# Side-chain swaps in a minibinder against antitoxin HipB

The target is antitoxin HipB from Pseudomonadota.

Target sequence: MSTIVRIPFQIGAAIRRQRKLKGLTQAQLGQKTGLRQATISQLEKGEGGAQLKTLTDVLSALNLELVIQERTTSPVSFEDIF

Starting minibinder: PIRRRPTLFRADADGNFDEDEAATKPLEFDDDPYTGYARSLNTGRELTYAFSEKLDLVVLYDQNGNPVAGFRPEELQ

Predicted complex (target, then binder):
Amino acid sequence: MSTIVRIPFQIGAAIRRQRKLKGLTQAQLGQKTGLRQATISQLEKGEGGAQLKTLTDVLSALNLELVIQERTTSPVSFEDIF
Amino acid sequence: PIRRRPTLFRADADGNFDEDEAATKPLEFDDDPYTGYARSLNTGRELTYAFSEKLDLVVLYDQNGNPVAGFRPEELQ
Repeated sequence: MSTIVRIPFQIGAAIRRQRKLKGLTQAQLGQKTGLRQATISQLEKGEGGAQLKTLTDVLSALNLELVIQERTTSPVSFEDIF
Repeated sequence: PIRRRPTLFRADADGNFDEDEAATKPLEFDDDPYTGYARSLNTGRELTYAFSEKLDLVVLYDQNGNPVAGFRPEELQ
């Protein structure tokens, strides 16, 4: 269903996707979380080493949650993807 | 979403990209030229991408976070 996110830019891309699905601008999401638009922009690019509280506040505002689970690695070949 | 047919350089086992291992594939991208989601139009599989300034390539990552392909950033602009 959804792509697992494992590194900061993937997390940022997922946040941007969900923000856009909810029809919010970066400034509007900032308003909902008490964060500046620039902070939202950095988070969506995977930049700036965001604090955990910042991340969880943004996720909460988007009705998202973190799931901590064991990593499952399955080989995925170029031919199976493209 | 933006549809493109980039020439993909396959990532090898070490995560390097070889232009001799290239294939042109139809993909759909977010409208950000530097990072976002992509989808293979052939298989429907979803990927993520990020521009690497060091490599001068947009790198595509599978669902496990492993690099699987790269392409020249000009193809997404």

All structures and effects on binding described here are computed predictions, not measurements.

## Around the target's C-terminal phenylalanines

The first mutant applies Leu8→Tyr + Ala50→Ser to the starting binder, which serves as the template until bettered. Binder Leu8 rests against target Phe78 and Phe82, and Ala50 against target Phe9. The swaps are predicted to leave a far poorer binder than the template, and no reliable complex emerges. Added bulk or polarity at these nonpolar contacts may be responsible.

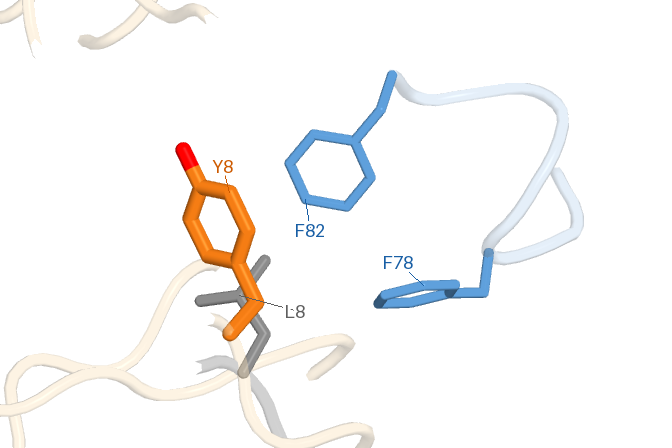
Leu8→Tyr beside target Phe78 and Phe82, with the old side chain gray, the new one orange and target residues blue. The close-ups each come from a single predicted structure, whose polar contacts are dashed; the text follows the consensus of the predictions, so the two can differ.

In Arg10→Pro + Asp18→Pro + Glu19→Thr + Gln63→Asp, the main contacts at stake belong to Arg10, which lies against target Phe78 and pairs with Glu79. Gln63 only grazes the target, and the other two make no lasting contact. This mutant is expected to roughly match the template, which stays. Pro10 keeps the Phe78 contact without the salt bridge, suggesting that this charge pair is dispensable.

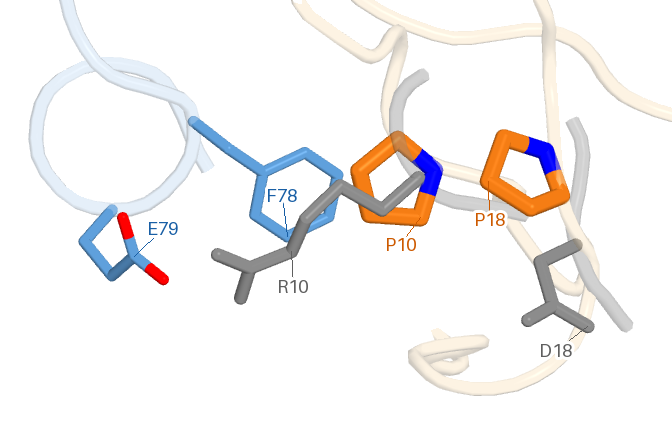
Arg10→Pro and Asp18→Pro, with target Phe78 and Glu79.

Of the residues replaced in Ala22→Pro + Tyr34→Glu + Tyr37→Phe + Phe51→Leu, only Tyr37 steadily meets the target, at helical Ala13, Ala14 and Arg17. The mutant is predicted to stick better than the template and replaces it, carrying all four swaps forward. Phe37 keeps those contacts and adds target Thr3, while Glu34 forms a salt bridge with target Lys20. Binder Asp30 also pairs with target Arg17, although Asp32 loses its bridge to target Arg16. A less polar ring over the alanines and an acid near a basic helix could both help.

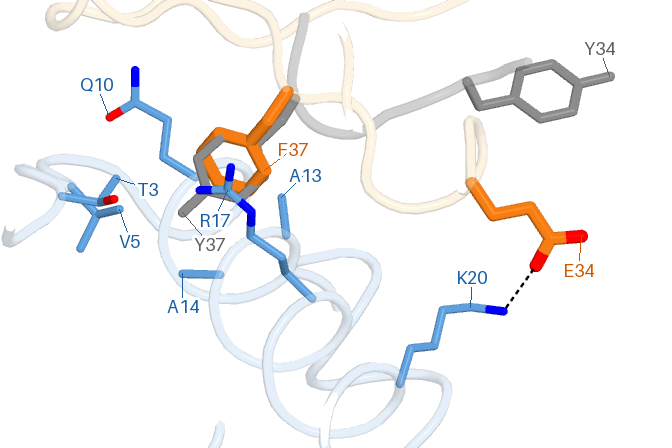
Tyr37→Phe and Tyr34→Glu, with target Thr3, Ala13, Ala14, Arg17 and Lys20.

Arg10→Glu + Ala69→Val changes the partner of target Phe78 and Glu79, together with a strand alanine that meets target Phe78 and Phe82. Against the template, the prediction is a much poorer binder with no settled position. Glu10 could repel target Glu79, and branched valine may crowd the two rings.

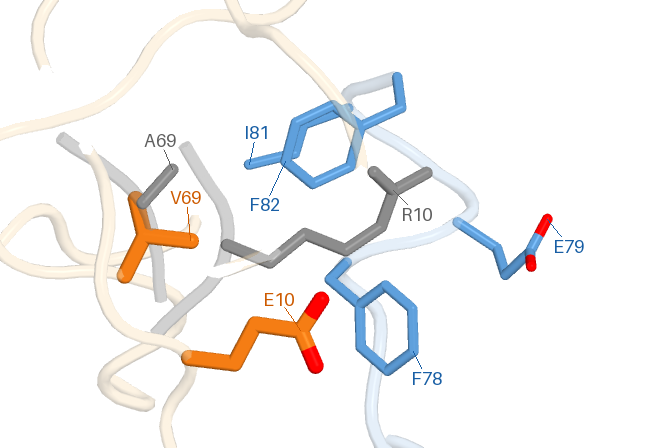
Ala69→Val and Arg10→Glu, with target Phe78, Glu79, Ile81 and Phe82.

Leu8→Met + Arg10→Ala + Leu47→Trp + Tyr49→Ile alters two neighbours of target Phe78, along with Leu47, which touches target Ile81 and Phe82, and Tyr49, which skims target Phe9. This binder is computed to fall far short of the template, and its placement is uncertain. Tryptophan may be too large for the leucine's space, though any of the swaps could contribute.

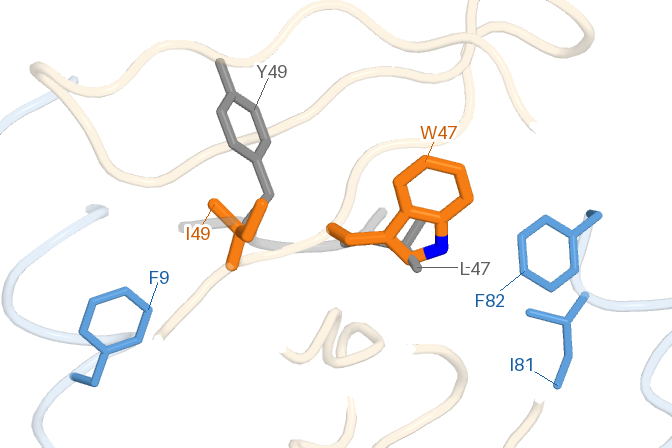
Leu47→Trp and Tyr49→Ile, with target Phe9, Ile81 and Phe82.

In Leu8→Ile + Leu27→Phe + Glu46→Leu + Ala69→Leu, three of the original residues surround target Phe82, while Glu46 hydrogen-bonds to target Thr3 and pairs with Arg17. The mutant is expected to stick far worse than the template, with no dependable arrangement. The swaps probably overfill the space around Phe82, and leucine cannot supply the polar bonds of Glu46.

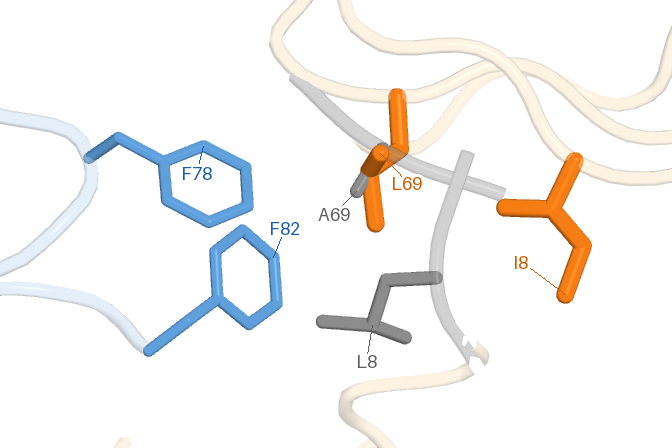
Ala69→Leu and Leu8→Ile, with target Phe78 and Phe82.

Leu27→Met + Asn42→Gly replaces a nonpolar contact with target Phe82 and a hydrogen bond to its backbone, respectively. Predicted binding is essentially unchanged, so the template is kept. Met27 still meets Phe82 and binder Thr43 now does too, while Gly42 makes no steady contact. Flexible methionine apparently substitutes for leucine here, and the hydrogen bond seems optional.

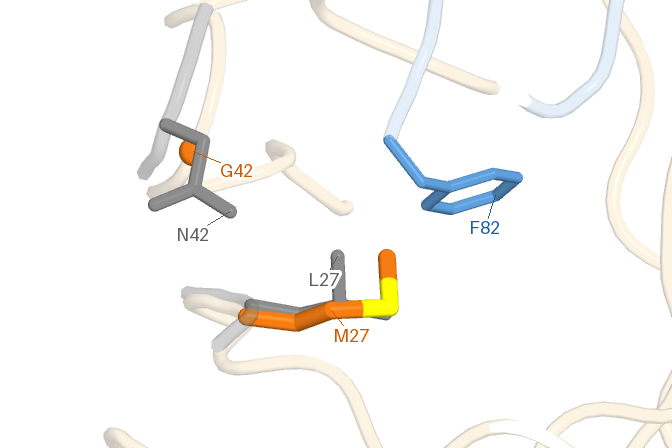
Leu27→Met and Asn42→Gly, with target Phe82.

## The helix face at target Ala13, Ala14 and Arg17

Phe37→His + Ser40→Leu changes the ring covering this face and a serine that hydrogen-bonds to the backbone of target Ile81 and touches Phe82. The mutant is predicted to underperform the template by a wide margin and yields no trustworthy complex. Histidine may cover the alanines poorly, while leucine brings bulk and lacks the serine's hydroxyl.

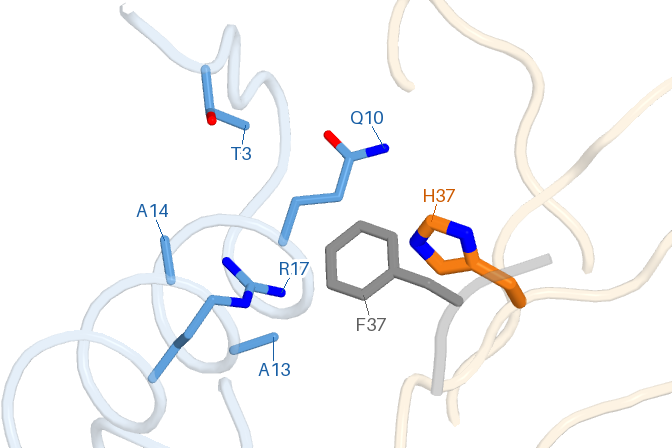
Phe37→His, with target Thr3, Gln10, Ala13, Ala14 and Arg17.

Leu8→Gln + Phe37→Glu + Ala50→Gln + Asn64→Glu replaces nonpolar contacts with the target's C-terminal rings, helix face and Phe9, as well as the hydrogen bonds from Asn64 to target Arg6 and Arg71. The binder is modelled as sticking far worse than the template, and cannot be placed reliably. Polar groups would be costly to bury against these surfaces, which is a plausible cause.

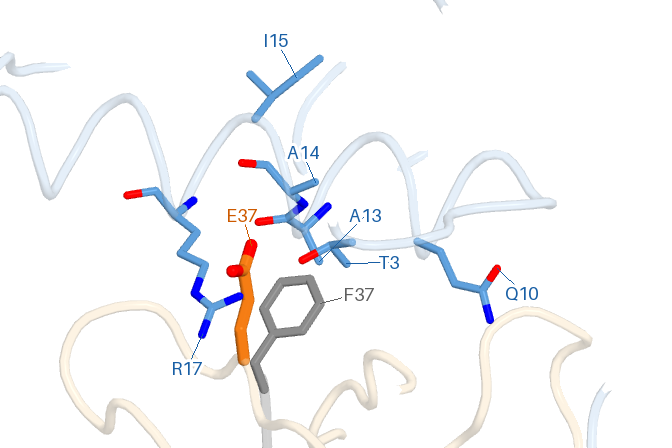
Phe37→Glu laid onto the template's pose, with target Thr3, Gln10, Ala13, Ala14 and Arg17.

Lys25→Met + Phe37→Ile + Ser40→Trp + Asp62→Ile again changes the ring and the serine. In the template, Lys25 lies along target Phe78 and Phe82, and Asp62 makes a backbone hydrogen bond with target Gln10. The swaps are predicted to leave a far poorer binder whose position is unresolved. Isoleucine lacks the ring's broad face and tryptophan dwarfs serine, so poor fit is a reasonable suspect.

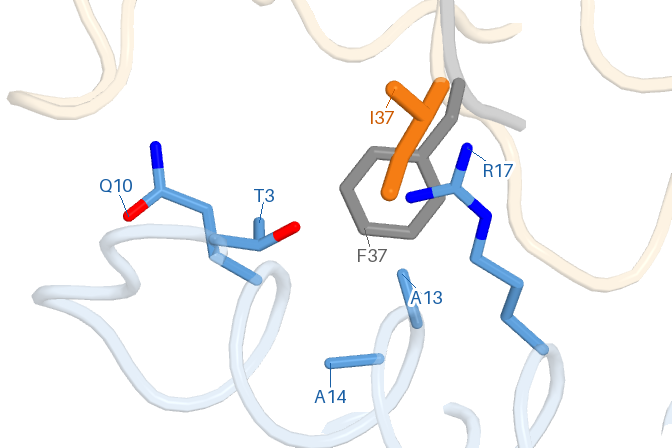
Phe37→Ile laid onto the template's pose, with target Thr3, Gln10, Ala13, Ala14 and Arg17.

Glu34→Lys + Glu46→Gln removes the acids paired with target Lys20 and Arg17, respectively. This mutant is expected to underperform the template. Gln46 keeps the hydrogen bond to target Thr3, but both salt bridges vanish and Lys34 has no steady partner. Binder Asp32 shifts from target Lys20 to Arg16. The basic helix seems to favor negative charge opposite it.

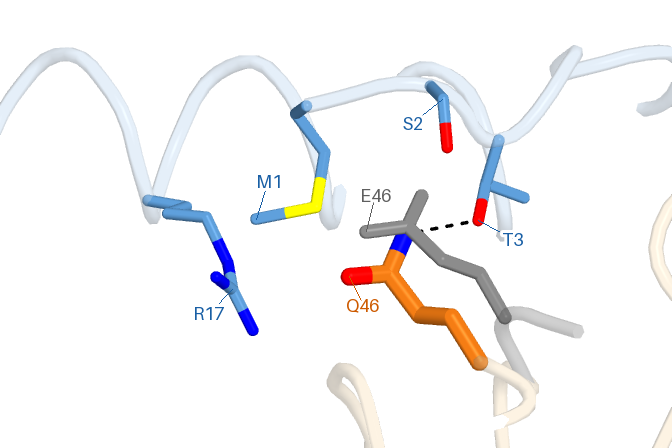
Glu46→Gln, with target Met1, Ser2, Thr3 and Arg17.

## The binder's loops

Leu8→Met + Lys25→Glu + Asp30→Ser + Glu34→Lys changes two residues beside target Phe78 and Phe82 and the acids paired with target Arg17 and Lys20. The mutant is predicted to stick much less well than the template, and no credible complex forms. Charge may be unfavorable at both sites, with Glu25 near the target's acidic C-terminal stretch and Lys34 near its basic helix.

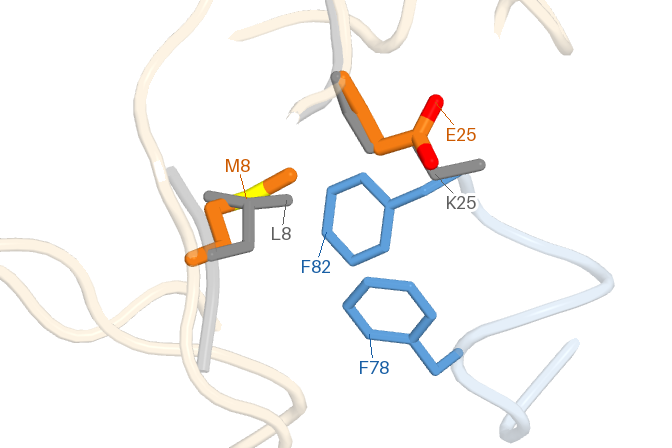
Leu8→Met and Lys25→Glu laid onto the template's pose, with target Phe78 and Phe82.

Leu8→Glu + Arg10→Gln replaces two residues that lean on target Phe78, with Leu8 also reaching Phe82 and Arg10 reaching Glu79. Against the template, the computed result is a far poorer binder with no well-defined placement. Since position 10 accepts proline, a carboxylate against the aromatic rings at position 8 is the likelier cause.

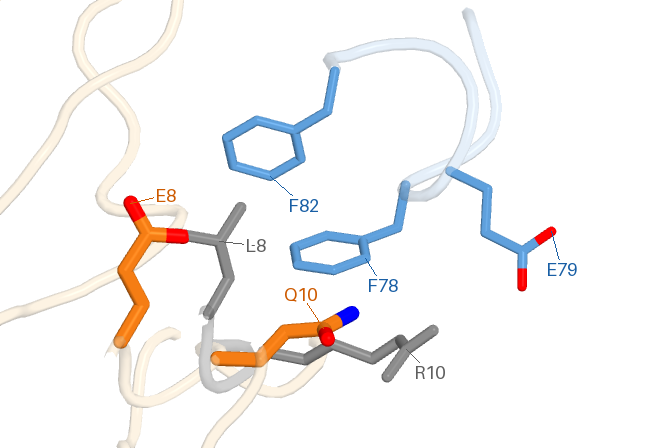
Arg10→Gln and Leu8→Glu, with target Phe78, Glu79 and Phe82.

In Asp30→Phe + Gln63→Glu, the aspartate being replaced pairs with target Arg17, and the glutamine hydrogen-bonds to target Ser74 and, through the backbone, Gln10. This binder is predicted to underperform the template. Phe30 finds no steady partner and Glu63 merely brushes target Ile4. Giving up polar contacts with little in return may explain the decline.

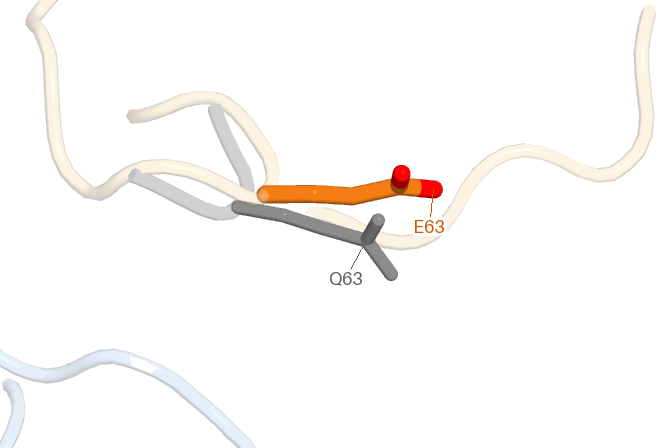
Gln63→Glu, with the template laid onto the new pose and no target residue close enough to draw.

Phe37→Leu + Asn64→Glu changes the ring on the target helix and the loop residue bonded to target Arg6 and Arg71. The mutant is expected to stick worse than the template. Leu37 loses steady contact, Glu64 forms no salt bridge despite the nearby arginines, and binder Asp30 parts from target Arg17. Hydrophobicity at position 37 and opposite charge at 64 appear insufficient without the matching shape.

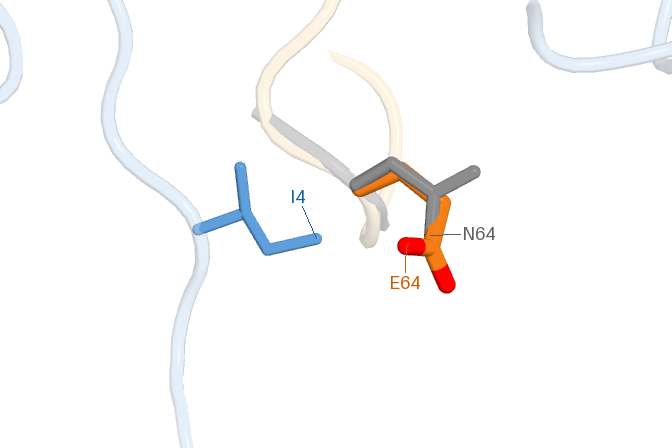
Asn64→Glu beside target Ile4, with the template laid onto the new pose.

## The binder's fifth strand and its neighbours

Asp30→Gln + Thr35→Tyr replaces two residues that meet target Arg17, the first through a salt bridge and the second by resting against it. The swaps are predicted to leave a far better binder than the template, and both are carried forward into a new one. Gln30 lies against Arg17 without the charge pair. Tyr35 spreads over target Phe9, Ala13, Arg16 and Glu44 and hydrogen-bonds to the Glu44 backbone, while binder Asp32 regains its bridge to Arg16. The tyrosine's reach probably drives the gain, although neither swap is tested alone.

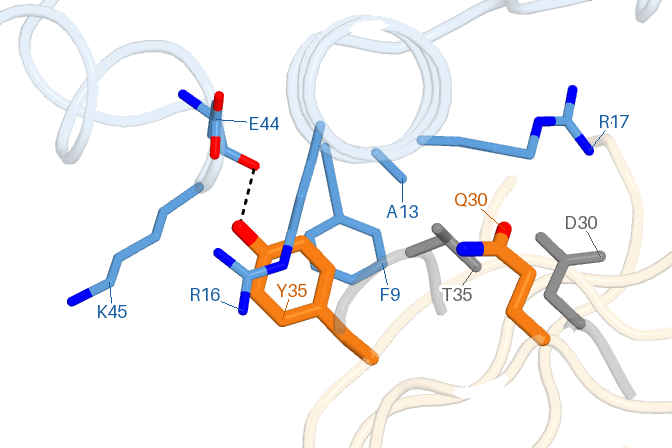
Thr35→Tyr and Asp30→Gln, with target Phe9, Ala13, Arg16, Arg17, Glu44 and Lys45, and the previous template laid onto the new pose.

Leu8→Met + Glu46→Gln makes conservative changes to the leucine beside target Phe78 and Phe82 and the acid that bonds to target Thr3 and Arg17. This mutant is computed to fall well below the template. Met8 retains both rings and Gln46 still bonds to Thr3, but the salt bridge is gone, and binder Gln30 and Phe37 also lose Arg17. As with the earlier Gln46 mutant, this suggests that the acid matters, although methionine may share the blame.

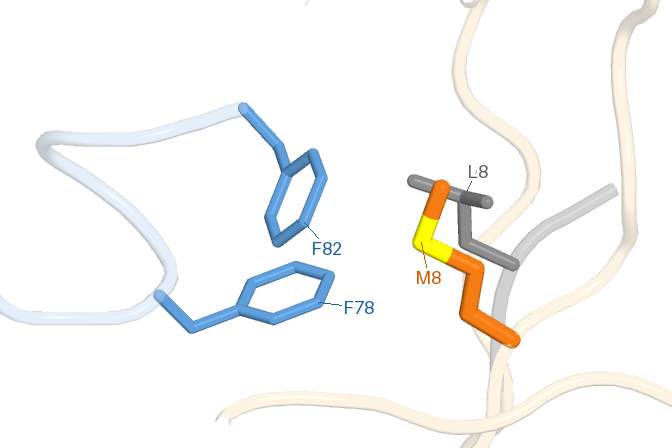
Leu8→Met, with target Phe78 and Phe82.

Ile2→Arg + Tyr35→Ser + Ser40→Ala + Gln63→Ala changes one residue with no steady contact, the tyrosine spanning target Phe9 to Glu44, the serine bonded to target Ile81 and the glutamine beside target Gln10 and Ser74. The binder is predicted to stick far worse than the template, with no secure placement. Losing the ring and the Ser40 hydroxyl together plausibly weakens two separate anchors.

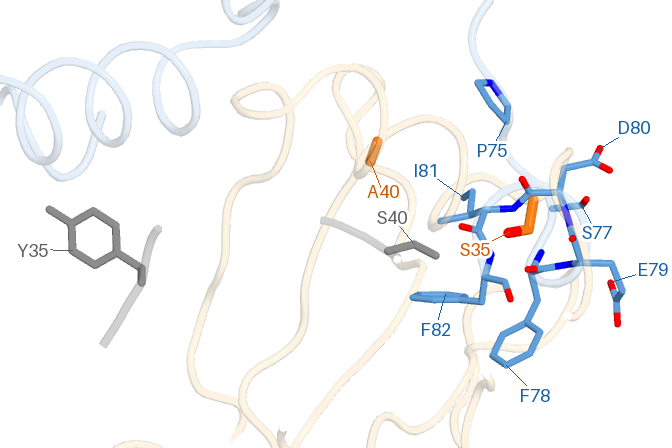
Tyr35→Ser and Ser40→Ala laid onto the template's pose, with target Pro75 and Ser77 through Phe82.

Thr43→Val + Gln63→Asn changes the same glutamine and a threonine that touches target Ile81 and Phe82 and hydrogen-bonds to the Ile81 backbone. Against the template, the prediction is a much poorer binder whose position remains uncertain. Valine has threonine's shape but no hydroxyl, and position 63 accepts aspartate in an earlier template, so the missing hydrogen bond is the stronger suspect.

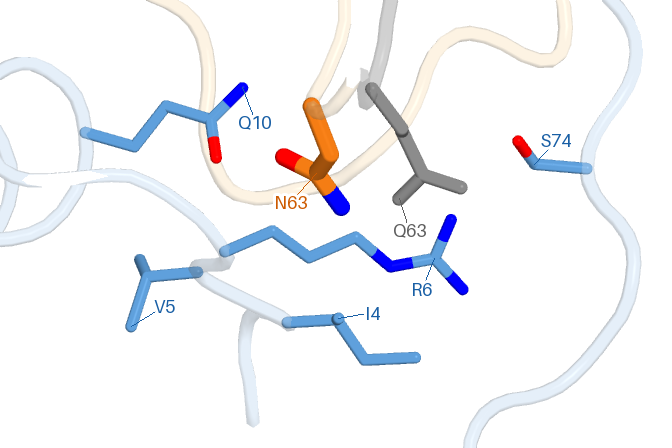
Gln63→Asn laid onto the template's pose, with target Ile4, Val5, Arg6, Gln10 and Ser74.

## What the target asks of a binder

The best design overall carries Ala22→Pro + Asp30→Gln + Tyr34→Glu + Thr35→Tyr + Tyr37→Phe + Phe51→Leu. It is predicted to bind far better than the starting design, through a confidently modelled interface.

Final sequence: PIRRRPTLFRADADGNFDEDEPATKPLEFQDDPEYGFARSLNTGRELTYALSEKLDLVVLYDQNGNPVAGFRPEELQ

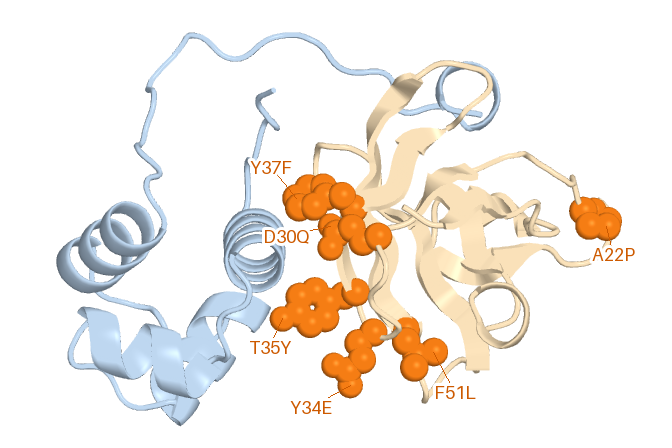
The final complex, with the target pale blue, the binder pale orange and side chains that differ from the start as orange spheres.

Because the swaps come in groups, preferences at single positions are inferences. Around target Phe78, Ile81 and Phe82, the predictions favor close nonpolar contact from binder Leu8, Leu47, Val68, a small Ala69 and leucine or methionine at 27. They also favor hydroxyls at binder Ser40 and Thr43 that bond to the target backbone. Every mutant that alters Leu8, enlarges Ala69 or removes either hydroxyl scores far worse in predicted binding.

On the target helix, the predictions favor aromatic cover, with binder Tyr35 reaching target Phe9 and Glu44 and binder Phe37 lying over target Ala13 and Ala14. Acids at binder positions 32, 34 and 46 complement target Arg16, Lys20 and Arg17, and Asn64 supplies hydrogen bonds to target Arg6 and Arg71. The charge pairs at binder positions 10 and 30 and the hydrogen bond at 42 appear expendable. The predictions argue against extra bulk or buried charge around the C-terminal rings, losing either aromatic on the helix, and neutralizing or reversing Glu34 and Glu46.